Client: The target is the ABC-type transporter Mla subunit MlaD from Actinomadura.
Target sequence: MSQNDDYRINITGNVSGQVGSGRNVHQTQNVGAARADEVTAALDRLEDLLRRHADRLAEADRATRDVEALRRELQEPDPDPEALRDTTGRLARRVAGVTVLVEAVNGLTALLGLGG
Starting binder: SMDESVRALRDELRRNGEDEALRRFDQADPDVRHYAALVYRRGLRRGGDEAAREAARFLLDYD

Predicted starting complex, target first:
Amino acid sequence: MSQNDDYRINITGNVSGQVGSGRNVHQTQNVGAARADEVTAALDRLEDLLRRHADRLAEADRATRDVEALRRELQEPDPDPEALRDTTGRLARRVAGVTVLVEAVNGLTALLGLGG
Amino acid sequence: SMDESVRALRDELRRNGEDEALRRFDQADPDVRHYAALVYRRGLRRGGDEAAREAARFLLDYD
């Protein structure tokens, strides 16, 4: 088997066999779970803000559909980054005139790792 | 890109004879075509055999 090199000594950078510290592994797992909770909370807050500020948006119903599409995709085990980027970009354009919504969408986009 | 997925979905609707879904696709606003493409991409990840049919159903049921 041409599995060499690879993990015997090192797993370089080294992580799973890395003794360095189990702390990194635990921290990563904890951060992942906390990020999932943070994403859910961000979506819930964004929906609430859209309802509160609907009168200030020309396309409030469509913005709500964008949030629902994001939630639906984020329920997948392997969410599609292009779908997330497409939908968050459209949502950002639809809320551009309302500062609190812009900040909420930017925060969600950062949590999803979509920067840009 | 999402645009590529939108094109691929349209081509597959045409190939499969999904005439009413294709008409609704061509008449839809761009965001609706993108939502149909999301359904299509999701179906492709699940094995692909029903991806276009699921997107067609989305288009037929969309308000």

Consultant: Everything said here about structure or binding comes out of a model; none of it has been measured.

Client: The first variant carries three substitutions: R7A in helix 1, with A52V and D61N in helix 4. How does it fare?

Consultant: It ranks worse in the prediction, so the starting design remains the parent sequence. None of the three binder positions touches the target before or after. Elsewhere, S1 loses its backbone hydrogen bond to target E82, while Y62 now packs against target R65. These contacts don't really explain the drop.

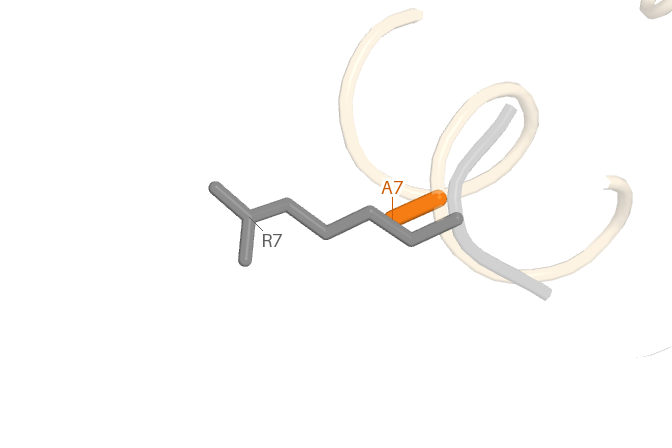
Close-up of R7A, with the old side chain in gray and the new one in orange; no target residue is close enough to be drawn. The close-ups each come from a single predicted structure, whose polar contacts are dashed; the discussion ignores those that don't recur across predictions.

Client: Next, three substitutions in helix 3 of the binder: D31E, Y35F and R45E.

Consultant: This variant comes out behind in the prediction, and the parent sequence stays. In the parent, D31 forms salt bridges with target R62 and R94, Y35 hydrogen-bonds to D66, and R45 pairs with acidic E73, D78 and D80. In the variant the binder sits differently: E31 faces R90 and R93 but also lies near D86, F35 has no hydrogen bond, and E45 touches nothing steadily. A likely factor is charge, since glutamate at 45 cannot pair with acids as arginine does.

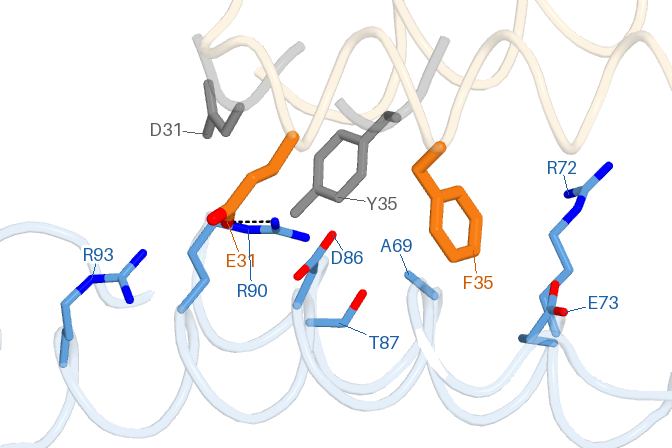
Close-up of Y35F and D31E, with target residues including D86, R90 and R93.

Client: What happens with S1K in the N-terminal loop plus L38W and R41A in helix 3?

Consultant: It ranks far worse, and the parent sequence is kept. There, S1 makes a backbone hydrogen bond to target E82, L38 packs on A83, and R41 forms salt bridges with D80 and E82. The model finds no trustworthy placement for the variant, so its new contacts can't be read. Alanine at 41 has no charge to offer those acids, which may contribute.

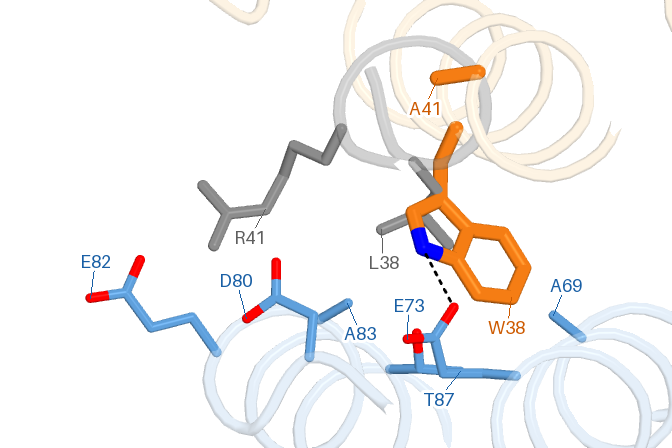
Close-up of L38W and R41A, with target residues including D80, E82 and A83.

Client: Then V6I in helix 1, H34F in helix 3 and D63R at the C-terminal end.

Consultant: This one ranks better and becomes the parent sequence. Binder positions 6 and 63 have no steady contact either way. H34 hydrogen-bonds to and packs on target D86; F34 gives up that bond but lies against D86, T87 and R90. Phenylalanine's larger ring probably helps by covering more of the surface. Nearby, D31 gains a salt bridge with R90.

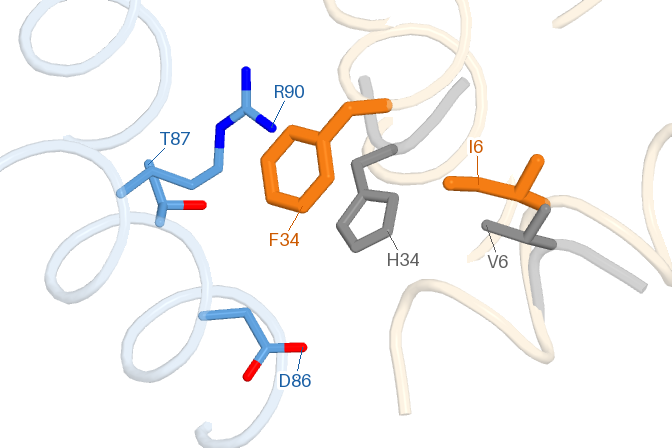
Close-up of H34F and V6I, with target residues D86, T87 and R90.

Client: Now G47R, in a loop, together with A52V in helix 4.

Consultant: The pair comes out ahead in the prediction and is carried forward. Neither binder residue touches the target before or after, so the contacts offer no explanation. A52V also appeared in the first variant, which ranked worse, so its own effect remains unclear.

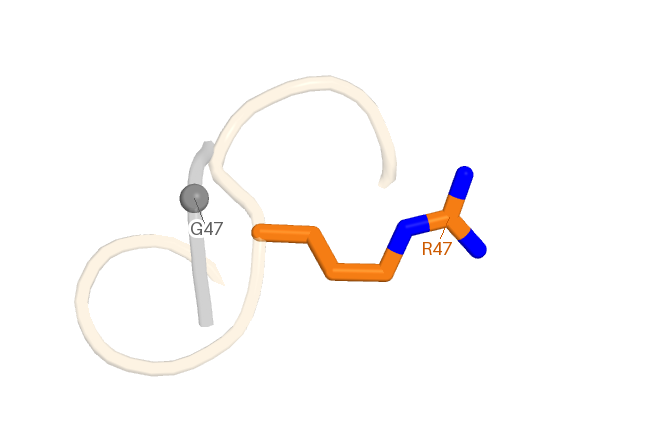
Close-up of G47R, with the old binder laid onto the new pose; no target residue is close enough to be drawn.

Client: What if A8R in helix 1 is combined with F34H and Y35L in helix 3?

Consultant: The prediction puts it far behind, so the parent sequence is unchanged. F34 had been covering target D86, T87 and R90, while Y35 packed on R65 and A69 and hydrogen-bonded to D66. Position 8 touched nothing. No dependable pose emerges for the variant. One plausible cost is at 35, where leucine has neither an aromatic ring nor a hydroxyl.

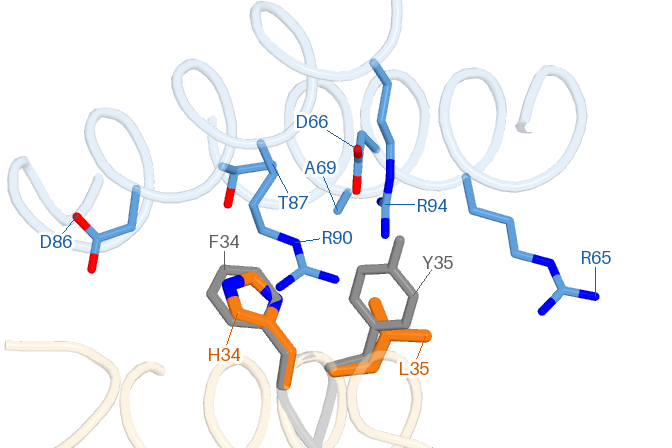
Close-up of F34H and Y35L, with the variant laid onto the earlier design's pose and target residues including R65, D66 and D86.

Client: Three more in helix 3: D31W, L38I and R42K.

Consultant: Far worse again, and the parent sequence holds. In it, D31 forms salt bridges with target R62, R90 and R94, L38 packs on A83, and R42 pairs with E73 while lying along R72 and E76. The model can't place this variant reliably. Tryptophan carries no negative charge, so losing the pairing with three arginines is a reasonable suspect.

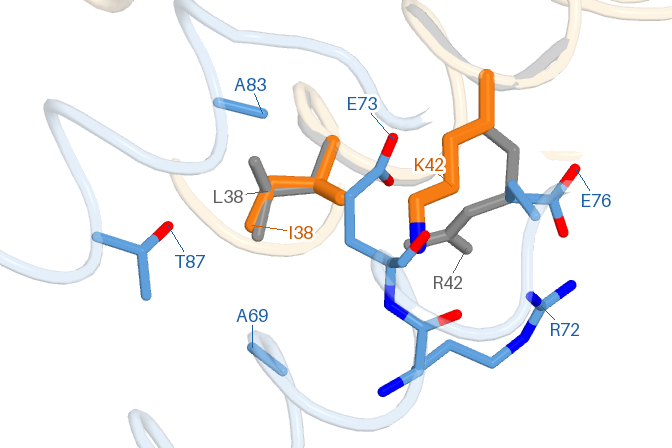
Close-up of R42K and L38I, with the variant laid onto the earlier design's pose and target residues including E73, E76 and A83.

Client: And F34Y with Y35L, neighbors in helix 3?

Consultant: This variant ranks far worse, leaving the parent sequence in place. Y34 does well on paper: it still packs on target D86 and R90, and adds hydrogen bonds to D86 and T87. L35, however, only grazes R65 and A69 and loses the bond to D66. M2 also loses its backbone hydrogen bonds to E82 and D86. The missing hydroxyl at 35 may outweigh what 34 gains, though the two substitutions aren't separated.

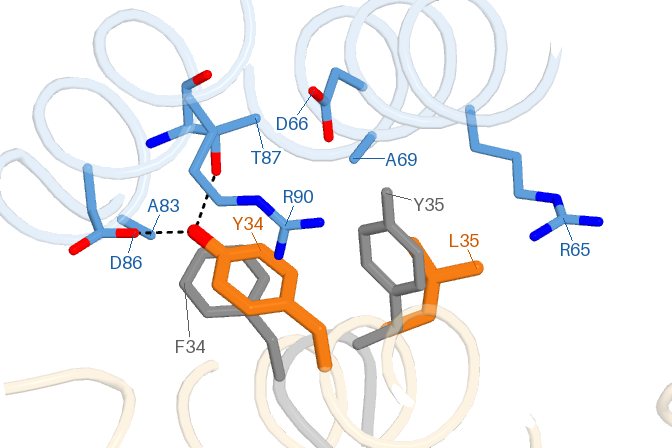
Close-up of F34Y and Y35L, with target residues including R65, D66, D86 and T87.

Client: How about M2R in helix 1 and R45L in helix 3?

Consultant: It falls far behind in the prediction, and the parent sequence survives. M2 packs on target A83 and D86 and makes backbone hydrogen bonds to E82 and D86. R45 forms a salt bridge with D78, hydrogen-bonds to that residue's backbone and packs on D80. The variant has no believable pose. Leucine is uncharged, so it can't replace arginine's pairing with D78, a probable part of the loss.

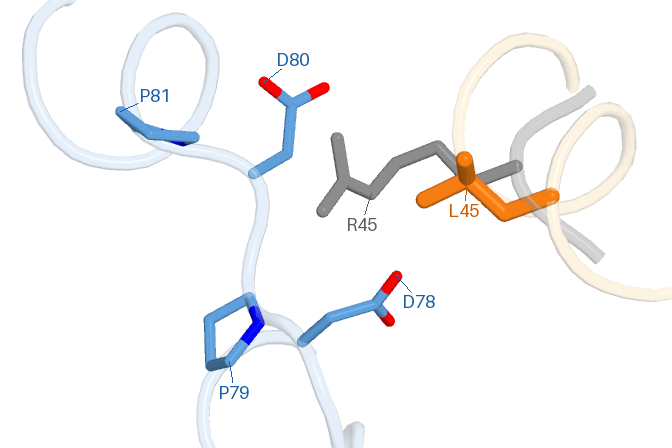
Close-up of R45L, with the variant laid onto the earlier design's pose and target residues D78, P79, D80 and P81.

Client: Next come P30D and G43A in helix 3, with D61N in helix 4.

Consultant: The variant ranks better and is the new parent sequence. P30 touched nothing, whereas D30 forms a salt bridge with target R90. Positions 43 and 61 stay out of contact. Y35 gains a hydrogen bond to the backbone of R62 but no longer packs on A69, and D31 now lies near the like-charged E59. The extra negative charge facing R90 is the likeliest help, though three substitutions came together.

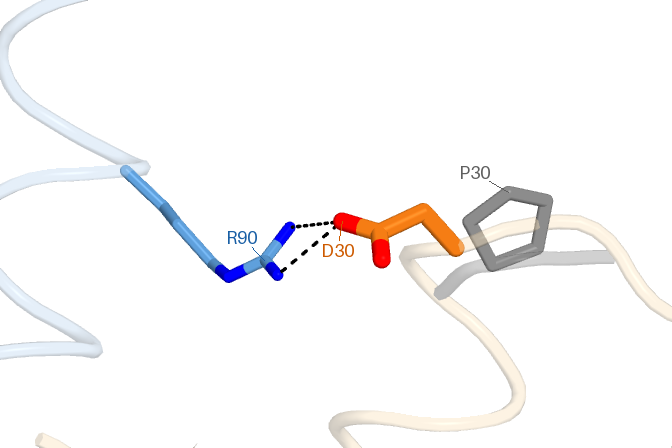
Close-up of P30D, with target residue R90.

Client: What do L38E in helix 3 and Y62G in the C-terminal loop do?

Consultant: Together they rank far worse, so the parent sequence stays. L38 packs on target A83, and Y62 packs on R65. With both replaced, the model settles on no convincing arrangement. Glutamate puts a charge where a greasy side chain had met an alanine, and glycine has no side chain to cover R65; either could hurt.

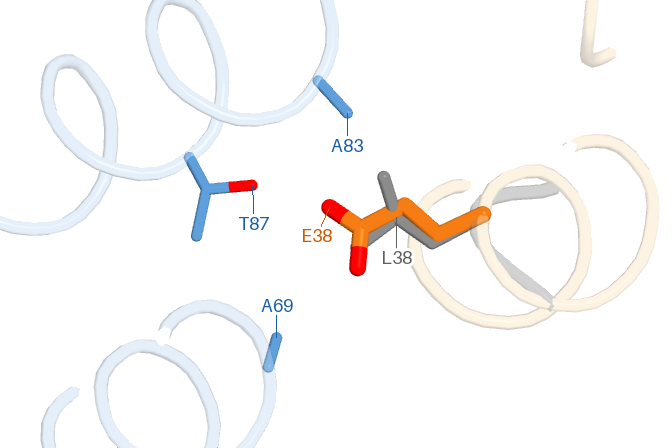
Close-up of L38E, with the variant laid onto the earlier design's pose and target residues A69, A83 and T87.

Client: A milder swap at 38, then: L38I, with R41N one turn along the same helix.

Consultant: It still comes out far behind, and the parent sequence is retained. I38 keeps its packing on target A83. N41 has no steady contact, where R41 had salt bridges with D80 and E82. The backbone hydrogen bonds from S1 and M2 to E82 vanish too, despite new salt bridges from D29 to R65 and D30 to R62. Asparagine's lack of charge seems the clearer problem.

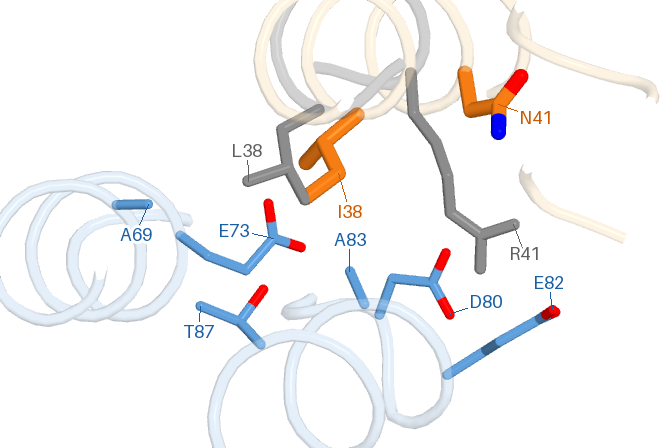
Close-up of L38I and R41N, with target residues including D80, E82 and A83.

Client: These substitutions all preserve charge: D31E and R41K in helix 3, and R63K at the C-terminus.

Consultant: The variant ranks far worse, and the parent sequence doesn't change. E31 keeps salt bridges with target R62 and R94 but exchanges R90 for R65. K41 still pairs with D80 and E82. K63 loses only a faint touch on R65. With so much pairing intact, the contacts don't account for so large a drop.

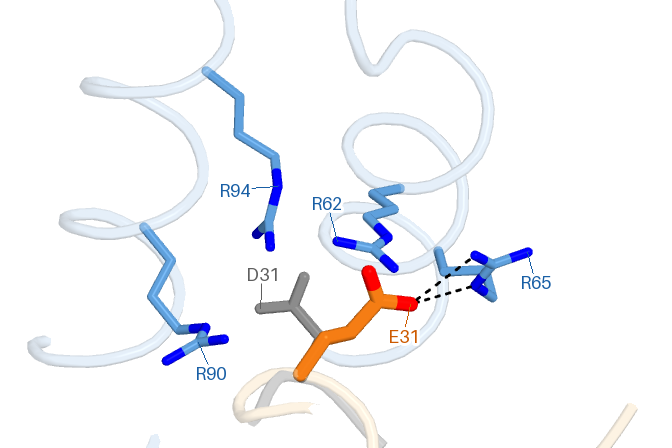
Close-up of D31E, with target residues R62, R65, R90 and R94.

Client: R47G restores the original loop glycine, and Y62W changes the aromatic residue near the C-terminus.

Consultant: That pair comes out ahead in the prediction and becomes the parent sequence. Position 47 is out of contact either way. W62 packs on target R65 as Y62 did, and R45 regains packing on D80, while M2 loses its backbone hydrogen bond to D86. Tryptophan's larger aromatic surface may help against R65, but the pair doesn't isolate it.

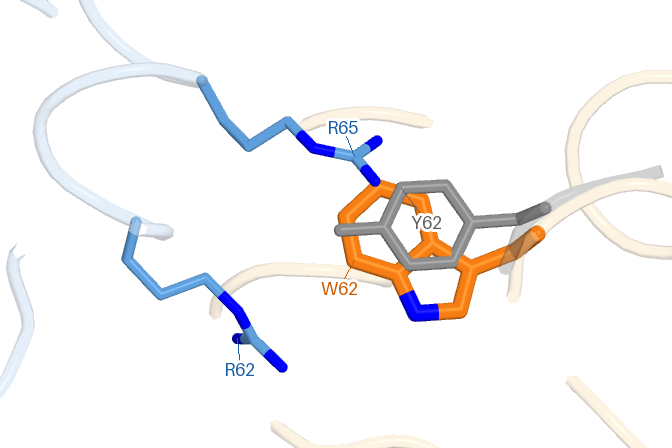
Close-up of Y62W, with target residues R62 and R65.

Client: What about S1D at the N-terminus with Y35F in helix 3?

Consultant: It ranks far worse, and the parent sequence remains. D1 loses the backbone hydrogen bond to target E82 and makes only slight contact with E82 and D86. F35 still packs on R65 and regains A69, but gives up the hydrogen bonds to D66 and the backbone of R62. Phenylalanine has no hydroxyl to make them, a probable part of the cost.

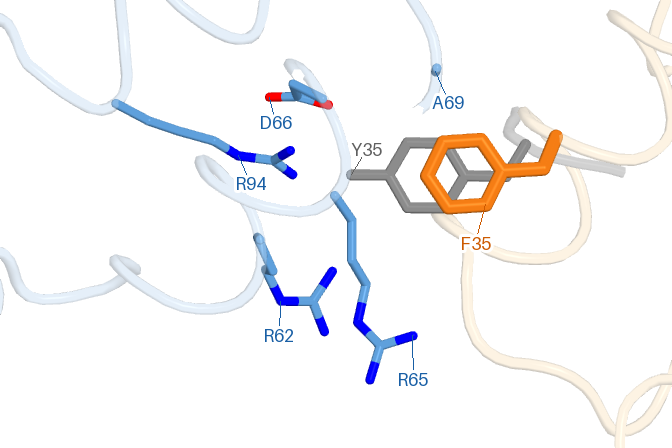
Close-up of Y35F, with target residues including R62, R65, D66 and A69.

Client: Then M2E in helix 1, with D31N and R42Q in helix 3.

Consultant: This variant lands far behind in the prediction, so the parent sequence stands. D31 pairs with target R62, R90 and R94, R42 pairs with E73, and M2 packs on D86 and hydrogen-bonds to E82 through its backbone. The variant has no pose worth interpreting. All three changes make the local charge less suited to the target, which probably matters more than any small difference in size.

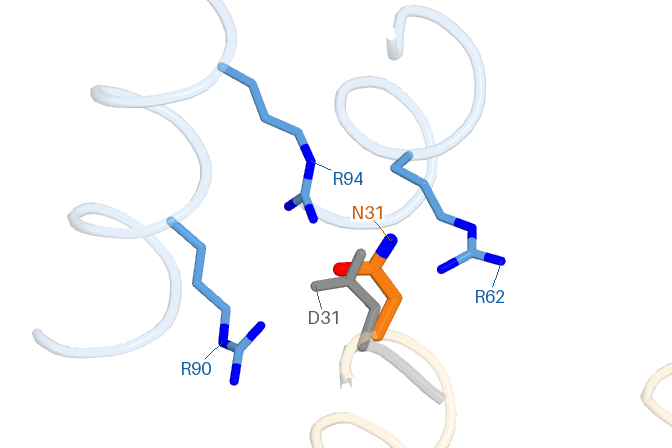
Close-up of D31N, with the variant laid onto the earlier design's pose and target residues R62, R90 and R94.

Client: And L38Q, R41V and R46F, all in helix 3?

Consultant: Far worse, and the parent sequence is kept. L38 packs on target A83, R41 pairs with D80 and E82, and R46 lies near the like-charged R72. The model can't position the variant with any assurance. Valine's missing charge at 41 is a likely handicap; the role of R46F can't be singled out.

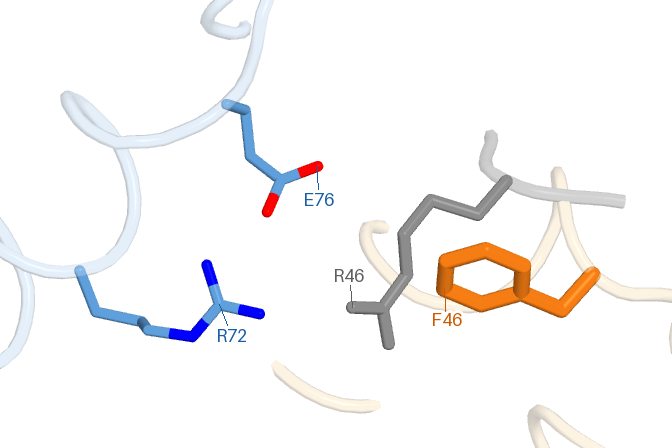
Close-up of R46F, with the variant laid onto the earlier design's pose and target residues R72 and E76.

Client: Which sequence is best overall?

Consultant: The variant with R47G and Y62W, which ranks far better than the starting design in the prediction.
Final binder: SMDESIRALRDELRRNGEDEALRRFDQADDDVRFYAALVYRRALRRGGDEAVREAARFLLNWR

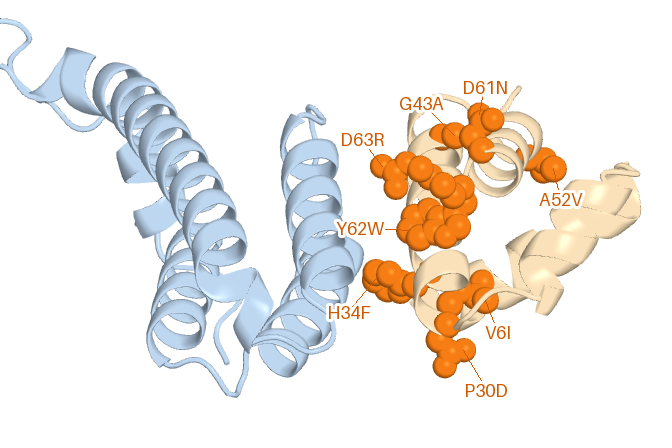
The whole final complex, with the target in pale blue, the binder in pale orange, and side chains that differ from the start as orange spheres.

Client: So what does this target want from a binder?

Consultant: The predictions favor matching its charges. Target R62, R90 and R94 call for acids: keep aspartate at 31, where E, W and N all appear in losing variants, and consider one at 30. Acidic E73, D78, D80 and E82 call for arginines at 41, 42 and 45. Neutral or acidic replacements there lose, and so do the variants with lysine at 41 or 42.

Between these patches, the predictions favor leucine at 38 against A83, phenylalanine at 34 over D86, T87 and R90, and tyrosine at 35, whose ring and hydroxyl both find partners. An aromatic residue at 62 suits R65. At the N-terminus, S1 and M2 are best left alone, since every variant changing them ranks far worse.

Avoid stripping charge from the paired positions or putting charge at 38. Positions 47, 52 and 61 give no clear preference. Every variant combined several substitutions, so each of these lessons is a lean, not a proof.